Q: The target is DNA mismatch repair protein MutT from Salisediminibacterium.

Target sequence: MSVLQAKIVVKAYAVYQGKGLVVHRTGKYAKWECPGGKVDVGEDLEAALVREVFEETGLSIVPGRLLYATLVSVENDLPYLVLTYSGTAASAQVELSDEHDAFEWVDERTFIQIMPKDIRKAFLEHGVFEQIKERA

Starting minibinder: MSKSKKKLSAEEKARLKKEAEEEAQKHDEYMNEYKALKKKIKELKKKGSASKEELKALKKEAKEKKKLTFEASQKAAQLIRLYQ

The predicted pose of the binder on its target:
């Protein structure tokens, strides 16, 4: 097959009062990440984002702009096309699902310090924090 | 045809901000109630002492609080987007 096939993953950099939400995945693949998840067949991308973020954190965000897309290799599976959106949250109060065991509302400096290298590099290369500061 | 760009007055922004804060407070209150119901259901299941009817009623209440949490959060976030 000459054409790439991938699963679609949507992630949110959800902002409340100038800080972004990060969540800590449990288990063997423990890491800090942005909340989000896979898009179901027939599901709108932003609808999937709102659904996944609410399921994982109890927050209903309003999706903003698409900040960047990246392709991530996955062992023994199709690669993931990861679409990272900005999002607006109205509260800092979170109720995590079983997939995560911690959360933090972080500034840019802390985000860079705690996130995995691939996410940190992507945020810097795509100017995510600059995009977030842009206003109408 | 050019799009007109309408700026909100300071009074309009203040009103929207107050409304968003009210909805965010509702979210926080519903979330706390939802958490309390989840904890109660977990404790009753662990004891094995709750009737089938009691657990069903608590689960229904928790589902309603989760729905209210979502609706308040969504409304608050949409209002914030209007005045930011």
């Amino acid at each position: 097959m000459s054409v790439l096939q991938a699963k679609i993953v949507v992630k949110a950099y959800a902002v409340y009062q100038g800080k972004g939400l990060v969540v800590h995945r449990t288990g063997k693949y423990a890491k800090w990440e942005c909340p989000g998840g896979k898009v179901d067949v027939g599901e709108d991308l932003e609808a999937a984002l709102v659904r996944e973020v609410f399921e994982e954190t109890g927050l209903s965000i309003v999706p903003g702009r698409l900040l960047y897309a990246t392709l991530v290799s996955v062992e023994n599976d199709l690669p993931y096309l990861v679409l990272t959106y900005s999002g607006t949250a109205a509260s800092a109060q979170v109720e995590l699902s079983d997939e995560h065991d911690a959360f933090e509302w972080v500034d840019e400096r802390t985000f860079i310090q705690i996130m995995p290298k691939d996410i940190r590099k992507a945020f810097l290369e795509h100017g995510v924090f600059e995009q977030i500061k842009e206003r109408a | 045809m050019s799009k007109s760009k309408k700026k909100l007055s300071a009074e309009e922004k203040a009103r929207l901000k107050k409304e968003a804060e009210e909805e965010a407070q509702k979210h926080d209150e519903y979330m706390n109630e939802y958490k309390a119901l989840k904890k109660k259901i977990k404790e009753l299941k662990k004891k094995g002492s709750a009737s089938k009817e009691e657990l069903k009623a608590l689960k229904k209440e928790a589902k309603e609080k989760k729905k209210l949490t979502f609706e308040a959060s969504q409304k608050a976030a949409q209002l914030i987007r209007l005045y930011q």

A: The structures and the changes in binding are all predicted, not measured.

Q: What do Asp28Glu and Arg81Met do together in the binder?

A: They give a predicted loss, so the starting sequence remains the working design. Asp28, in helix 1, hydrogen-bonds to the target's Ser91 and rests against its Gln93. Arg81, in helix 2, lies on target Val62 and Thr88 and hydrogen-bonds to the Pro63 backbone. The mutant cannot be placed reliably on the target, and neither swap can be blamed alone.

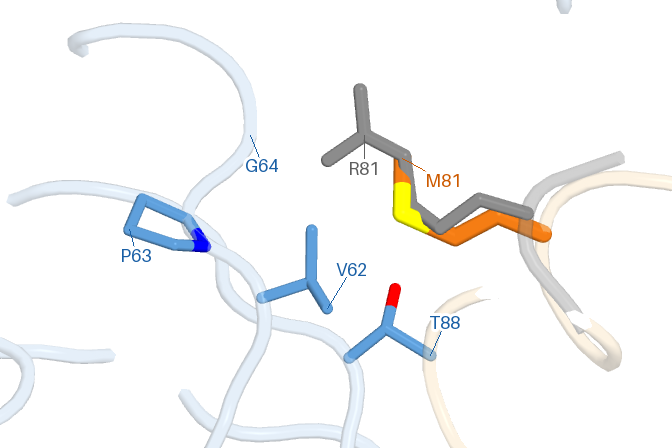
Arg81Met, with the old side chain gray, the new one orange, and target Val62, Pro63 and Thr88 blue. Here and below, any dashes link polar atoms that lie close in one sampled model; the text goes by what most predictions agree on, which may be fewer bonds.

Q: What about Tyr34Leu?

A: The modelled interface improves, and Leu34 joins the working design. Neither side chain at this helix 1 position touches the target consistently. Elsewhere, binder Thr69 gains contact with target Phe54, while binder His27 stops packing against target Ser91 and binder Lys38 loses its salt bridge to target Glu95. These shifts don't readily explain the gain.

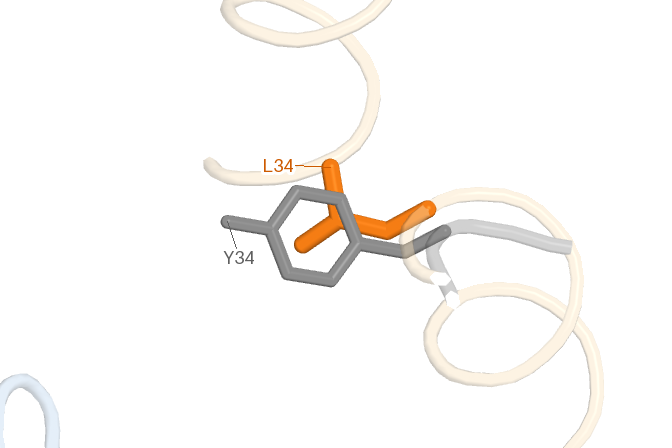
Tyr34Leu, with no target residue near enough to draw.

Q: And Gln74Ala?

A: The modelled interaction gets much weaker, so Gln74 stays. From helix 2, it hydrogen-bonds with the target's Ser60 and the backbone of its Ile61. Alanine has no amide to offer this loop, and the mutant finds no dependable binding position, which suggests that glutamine helps anchor the helix.

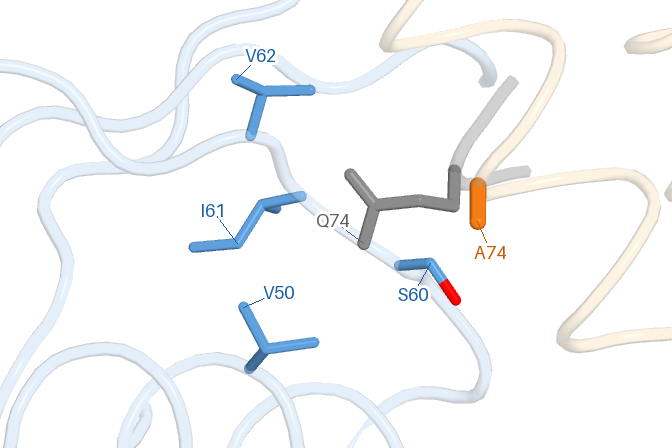
Gln74Ala beside target Ser60, Ile61 and Val62.

Q: How does Arg81Ala fare?

A: It brings a predicted loss and is dropped. Arginine lies across target Val62 and Thr88, whereas alanine keeps no lasting contact. The swap also removes a positive charge near the target's Arg135, but the long side chain's contribution apparently outweighs any repulsion.

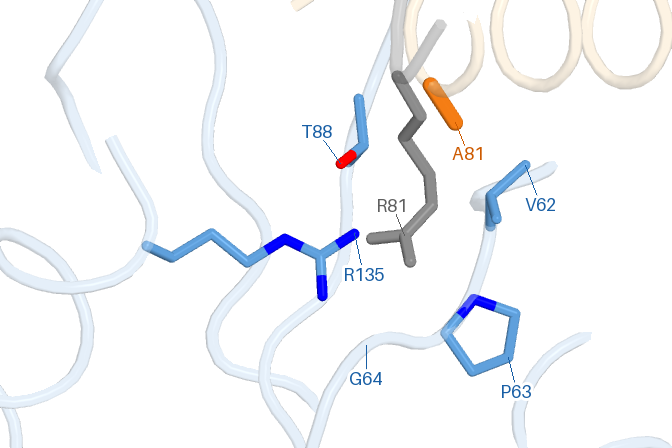
Arg81Ala near target Val62, Thr88 and Arg135.

Q: What happens with Ala76Tyr?

A: The modelled interface deteriorates sharply, and Ala76 is kept. This helix 2 alanine only grazes target Ala90, and with tyrosine the binder's placement becomes uncertain. There is probably too little room for an aromatic ring.

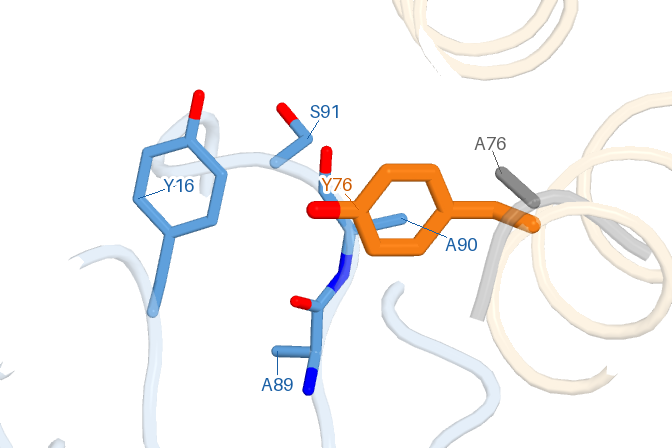
Ala76Tyr laid onto the earlier design's pose, near target Tyr16, Ala90 and Ser91.

Q: What does Ile80Leu do?

A: The modelled interaction weakens, so Ile80 remains. In helix 2, isoleucine contacts both Thr88 and Ala90 of the target, while leucine reaches only Ala90. Binder Ala77 also loses touch with target Thr88, and binder Arg81 is no longer close to target Arg135. Since isoleucine and leucine are equally large and both hydrophobic, the position of the branch seems to matter.

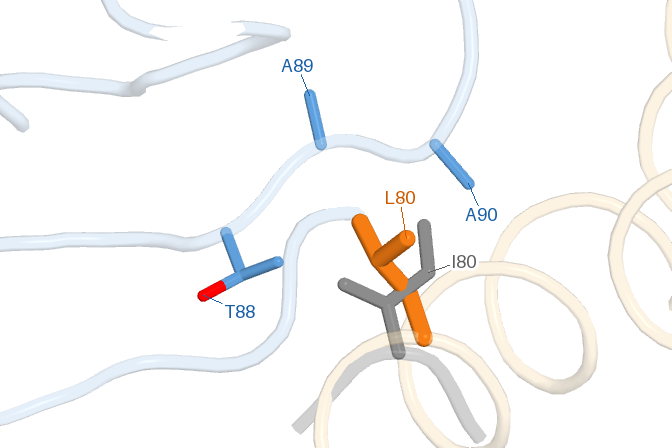
Ile80Leu beside target Thr88, Ala89 and Ala90.

Q: And Ala72Pro?

A: This is a large predicted gain, and the working design now carries Pro72 along with Leu34. Neither alanine nor proline makes sustained target contact from this spot in helix 2. Binder His27 trades its hydrogen bond to the target's Gly58 backbone for one to the Gln93 backbone and settles against Leu59. Binder Leu34 now meets target Glu95. Meanwhile, binder Asn32 loses its hydrogen bond to target Gln93, and binder Thr69 leaves target Phe54.

Proline lacks the backbone hydrogen that a helix normally uses for bonding and often introduces a bend. It may adjust how both helices sit on the target, though that is an inference.

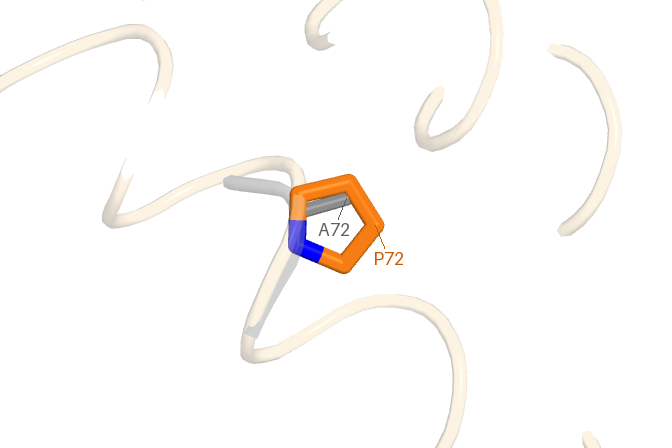
Ala72Pro, with no target residue within drawing range.

Q: What comes of His27Phe with Asn32Thr?

A: The modelled interaction gets stronger, and both helix 1 swaps are carried forward. His27 touches target Leu59 and hydrogen-bonds to the Gln93 backbone. Phenylalanine gives up that bond but spreads over the target's Gly58, Leu59 and Ser91. Asn32 only brushes target Gln93, and threonine has no regular contact. Binder Lys66 also gains a hydrogen bond to the backbone of target Phe54. A broader nonpolar ring plausibly suits these loops, but the two swaps' effects cannot be separated.

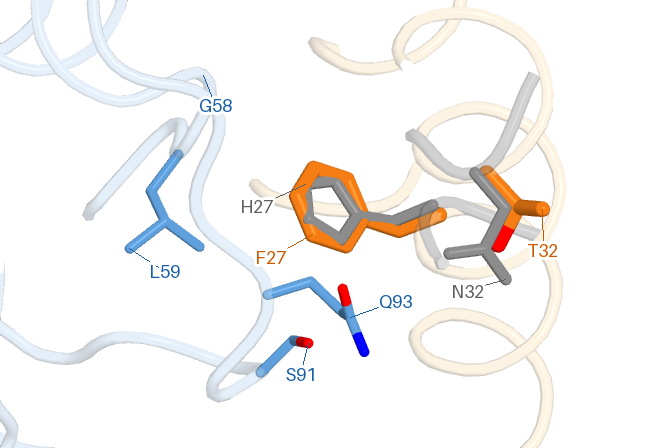
His27Phe and Asn32Thr with target Gly58, Leu59, Ser91 and Gln93.

Q: How about Asp28Arg with Met31Phe?

A: The predicted loss is large, and neither is kept. Asp28 hydrogen-bonds to target Ser91 and touches Gln93, while Met31, a turn along helix 1, lies against target Gly58, Gln93 and Glu95. The mutant has no trustworthy bound arrangement. A longer, oppositely charged residue or a rigid ring in place of flexible methionine could each disturb the fit.

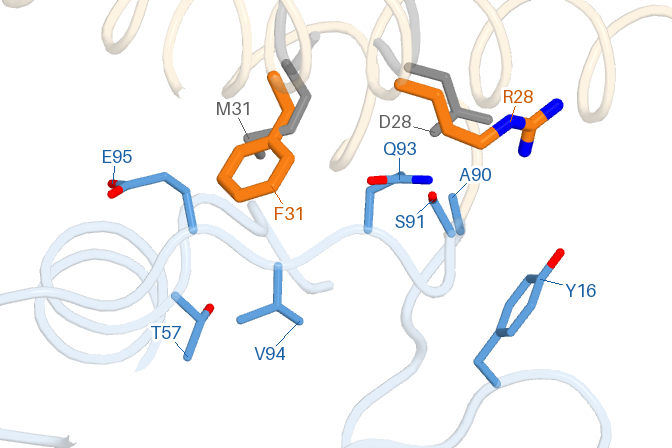
Asp28Arg and Met31Phe laid onto the earlier design's pose, near target Ser91, Gln93 and Glu95.

Q: What does Ala77Arg do?

A: It makes the modelled interaction far weaker, so Ala77 stays. Its methyl group sits against Val62 and Thr88 on the target's strands. With arginine, no binding position is convincing, probably because a long, charged side chain cannot fit where helix 2 comes so close.

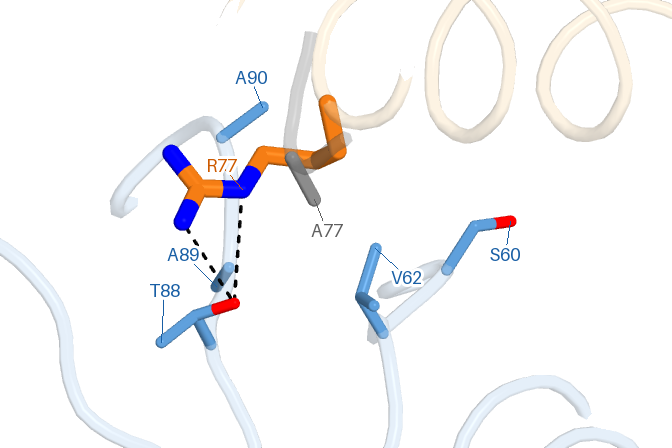
Ala77Arg among target Ser60, Val62, Thr88 and Ala90.

Q: And Lys66Glu?

A: A large predicted loss follows, and the working design keeps Lys66. This helix 2 lysine leans on target Phe54 and hydrogen-bonds to the backbones of Phe54 and Glu55. Glutamate keeps the packing but loses both bonds, and binder Leu34 slips off target Glu95. Lysine can donate hydrogen bonds to the carbonyls at the end of a target helix. Glutamate cannot, and nearby acidic residues may also repel it.

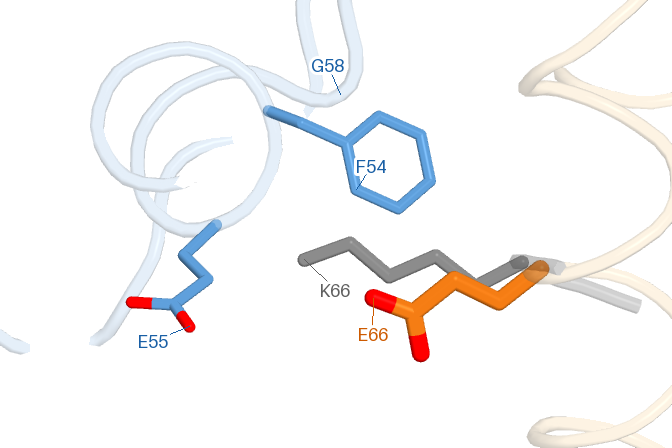
Lys66Glu beside target Phe54, Glu55 and Gly58.

Q: What about Leu34His together with Arg81Val?

A: The modelled interface deteriorates, and both are set aside. His34 keeps leucine's contact with target Glu95 and adds a hydrogen bond to it. Val81 still touches target Val62 and Thr88, without placing a positive charge near Arg135. Binder Asp28 gains hydrogen bonding to target Gln93, while binder Lys66 gains a salt bridge to target Glu95 but loses its bond to the Phe54 backbone. That lost bond might matter, but the contacts don't clearly explain the result or single out either swap.

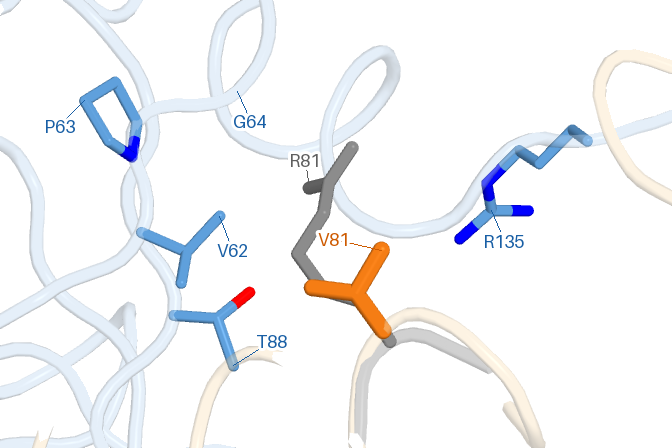
Arg81Val near target Val62, Thr88 and Arg135.

Q: How does Ile80Tyr turn out?

A: It is a predicted loss, so Ile80 is retained. Tyrosine keeps the contact with target Thr88 but misses Ala90, the reverse of leucine. Isoleucine's compact, branched shape appears suited to bridging the two.

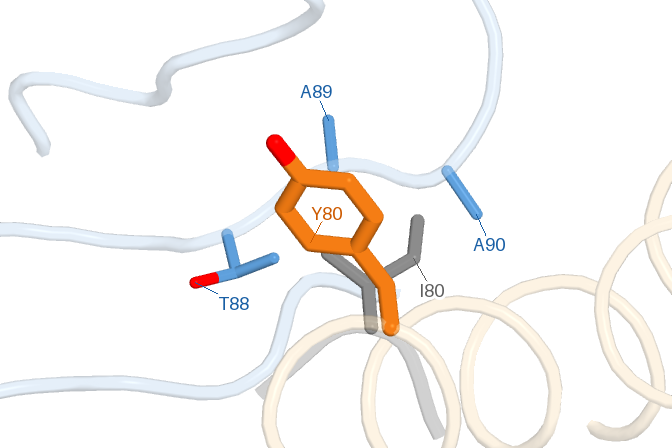
Ile80Tyr beside target Thr88, Ala89 and Ala90.

Q: And Leu34Tyr with Lys66Ser?

A: The modelled interface deteriorates severely, leaving the working design unchanged. Leu34 rests on target Glu95 and Lys66 bonds to the backbones of target Phe54 and Glu55, but the mutant cannot be positioned with confidence. Serine is probably too short to replace lysine, and tyrosine undoes an earlier predicted gain, so either or both could be responsible.

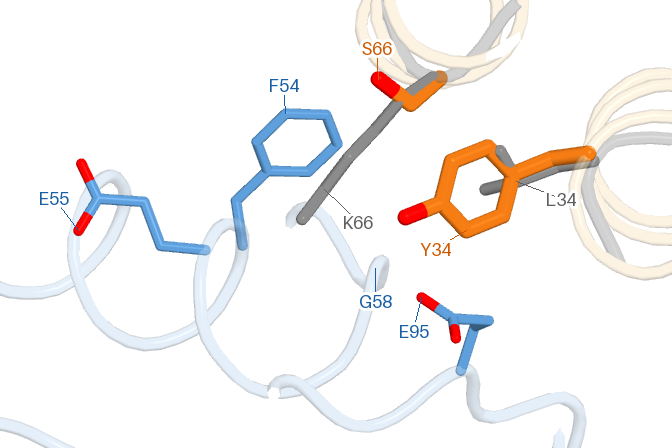
Leu34Tyr and Lys66Ser laid onto the earlier design's pose, near target Phe54, Glu55 and Glu95.

Q: What happens with Ala24Leu?

A: The modelled interaction gets weaker, and Ala24 stays. From helix 1, alanine just skims target Ala90, whereas leucine packs against it. However, binder Asp28 switches its hydrogen bond from target Ser91 to Gln93, binder Phe27 leaves target Gly58, and binder Lys35 loses its bond to the backbone of target Val94. The added bulk seems to nudge the helix out of place.

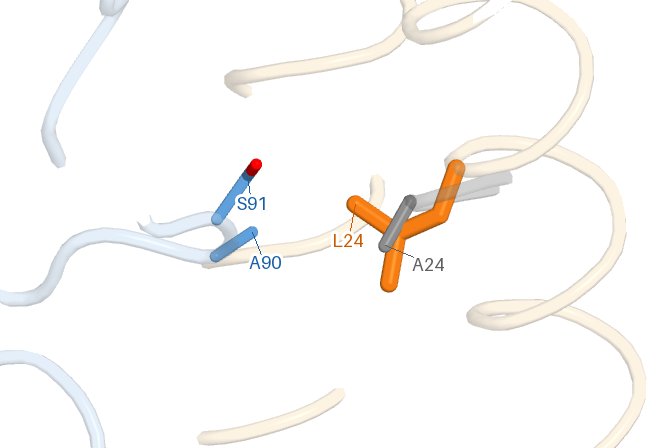
Ala24Leu beside target Ala90 and Ser91.

Q: And Ser73Ala?

A: The result is a predicted loss, so Ser73 is kept. This helix 2 serine sits against target Ser60 and hydrogen-bonds to its backbone. Alanine makes only glancing contact with target Ser60 and Ala90, suggesting that the hydroxyl helps hold the helix to the loop.

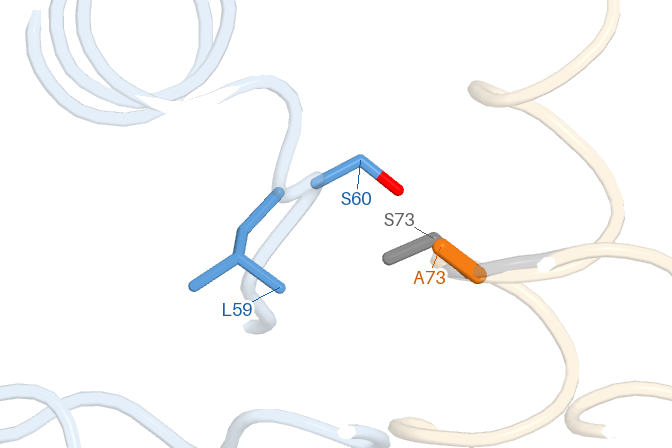
Ser73Ala beside target Leu59 and Ser60.

Q: Which design is best overall?

A: The one carrying His27Phe, Asn32Thr, Tyr34Leu and Ala72Pro, which shows a large predicted gain over the start and a confidently modelled interface.

Its sequence: MSKSKKKLSAEEKARLKKEAEEEAQKFDEYMTELKALKKKIKELKKKGSASKEELKALKKEAKEKKKLTFEPSQKAAQLIRLYQ

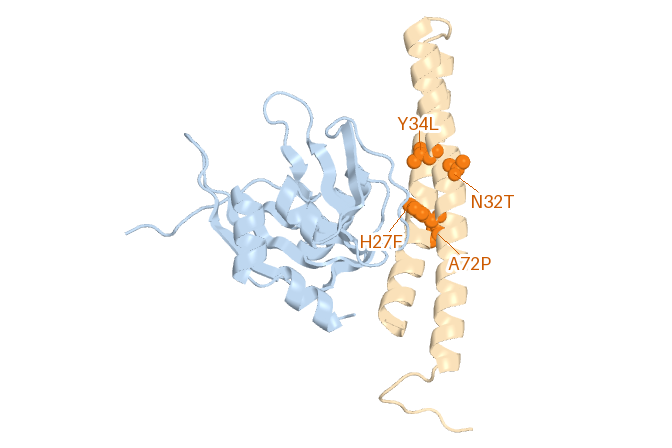
The final complex, with the target pale blue, the binder pale orange and the changed side chains as orange spheres.

Q: What does this target want from a binder?

A: On helix 1, the predictions favor nonpolar Phe27 and Met31 against the target's loops around Gly58 and Gln93, with short, polar Asp28 bonding to target Ser91. The binder's Leu34, Lys35 and Lys38 gather around target Glu95, supplying packing and positive charge.

On helix 2, they favor hydrogen-bonding side chains that reach the target's backbone: Lys66, Ser73 and Gln74. Aromatic Phe70 covers target Val50 and Phe54, and Gln78 touches target Val62, though neither is varied. Small Ala77, branched Ile80 and long Arg81 fit the target's patch of Val62, Thr88 and Ala90. Pro72 appears to help indirectly.

The predictions argue against bulk at binder positions 24, 76 and 77, a negative charge at 66, leucine or tyrosine at 80, and trimming 73, 74 or 81 to alanine.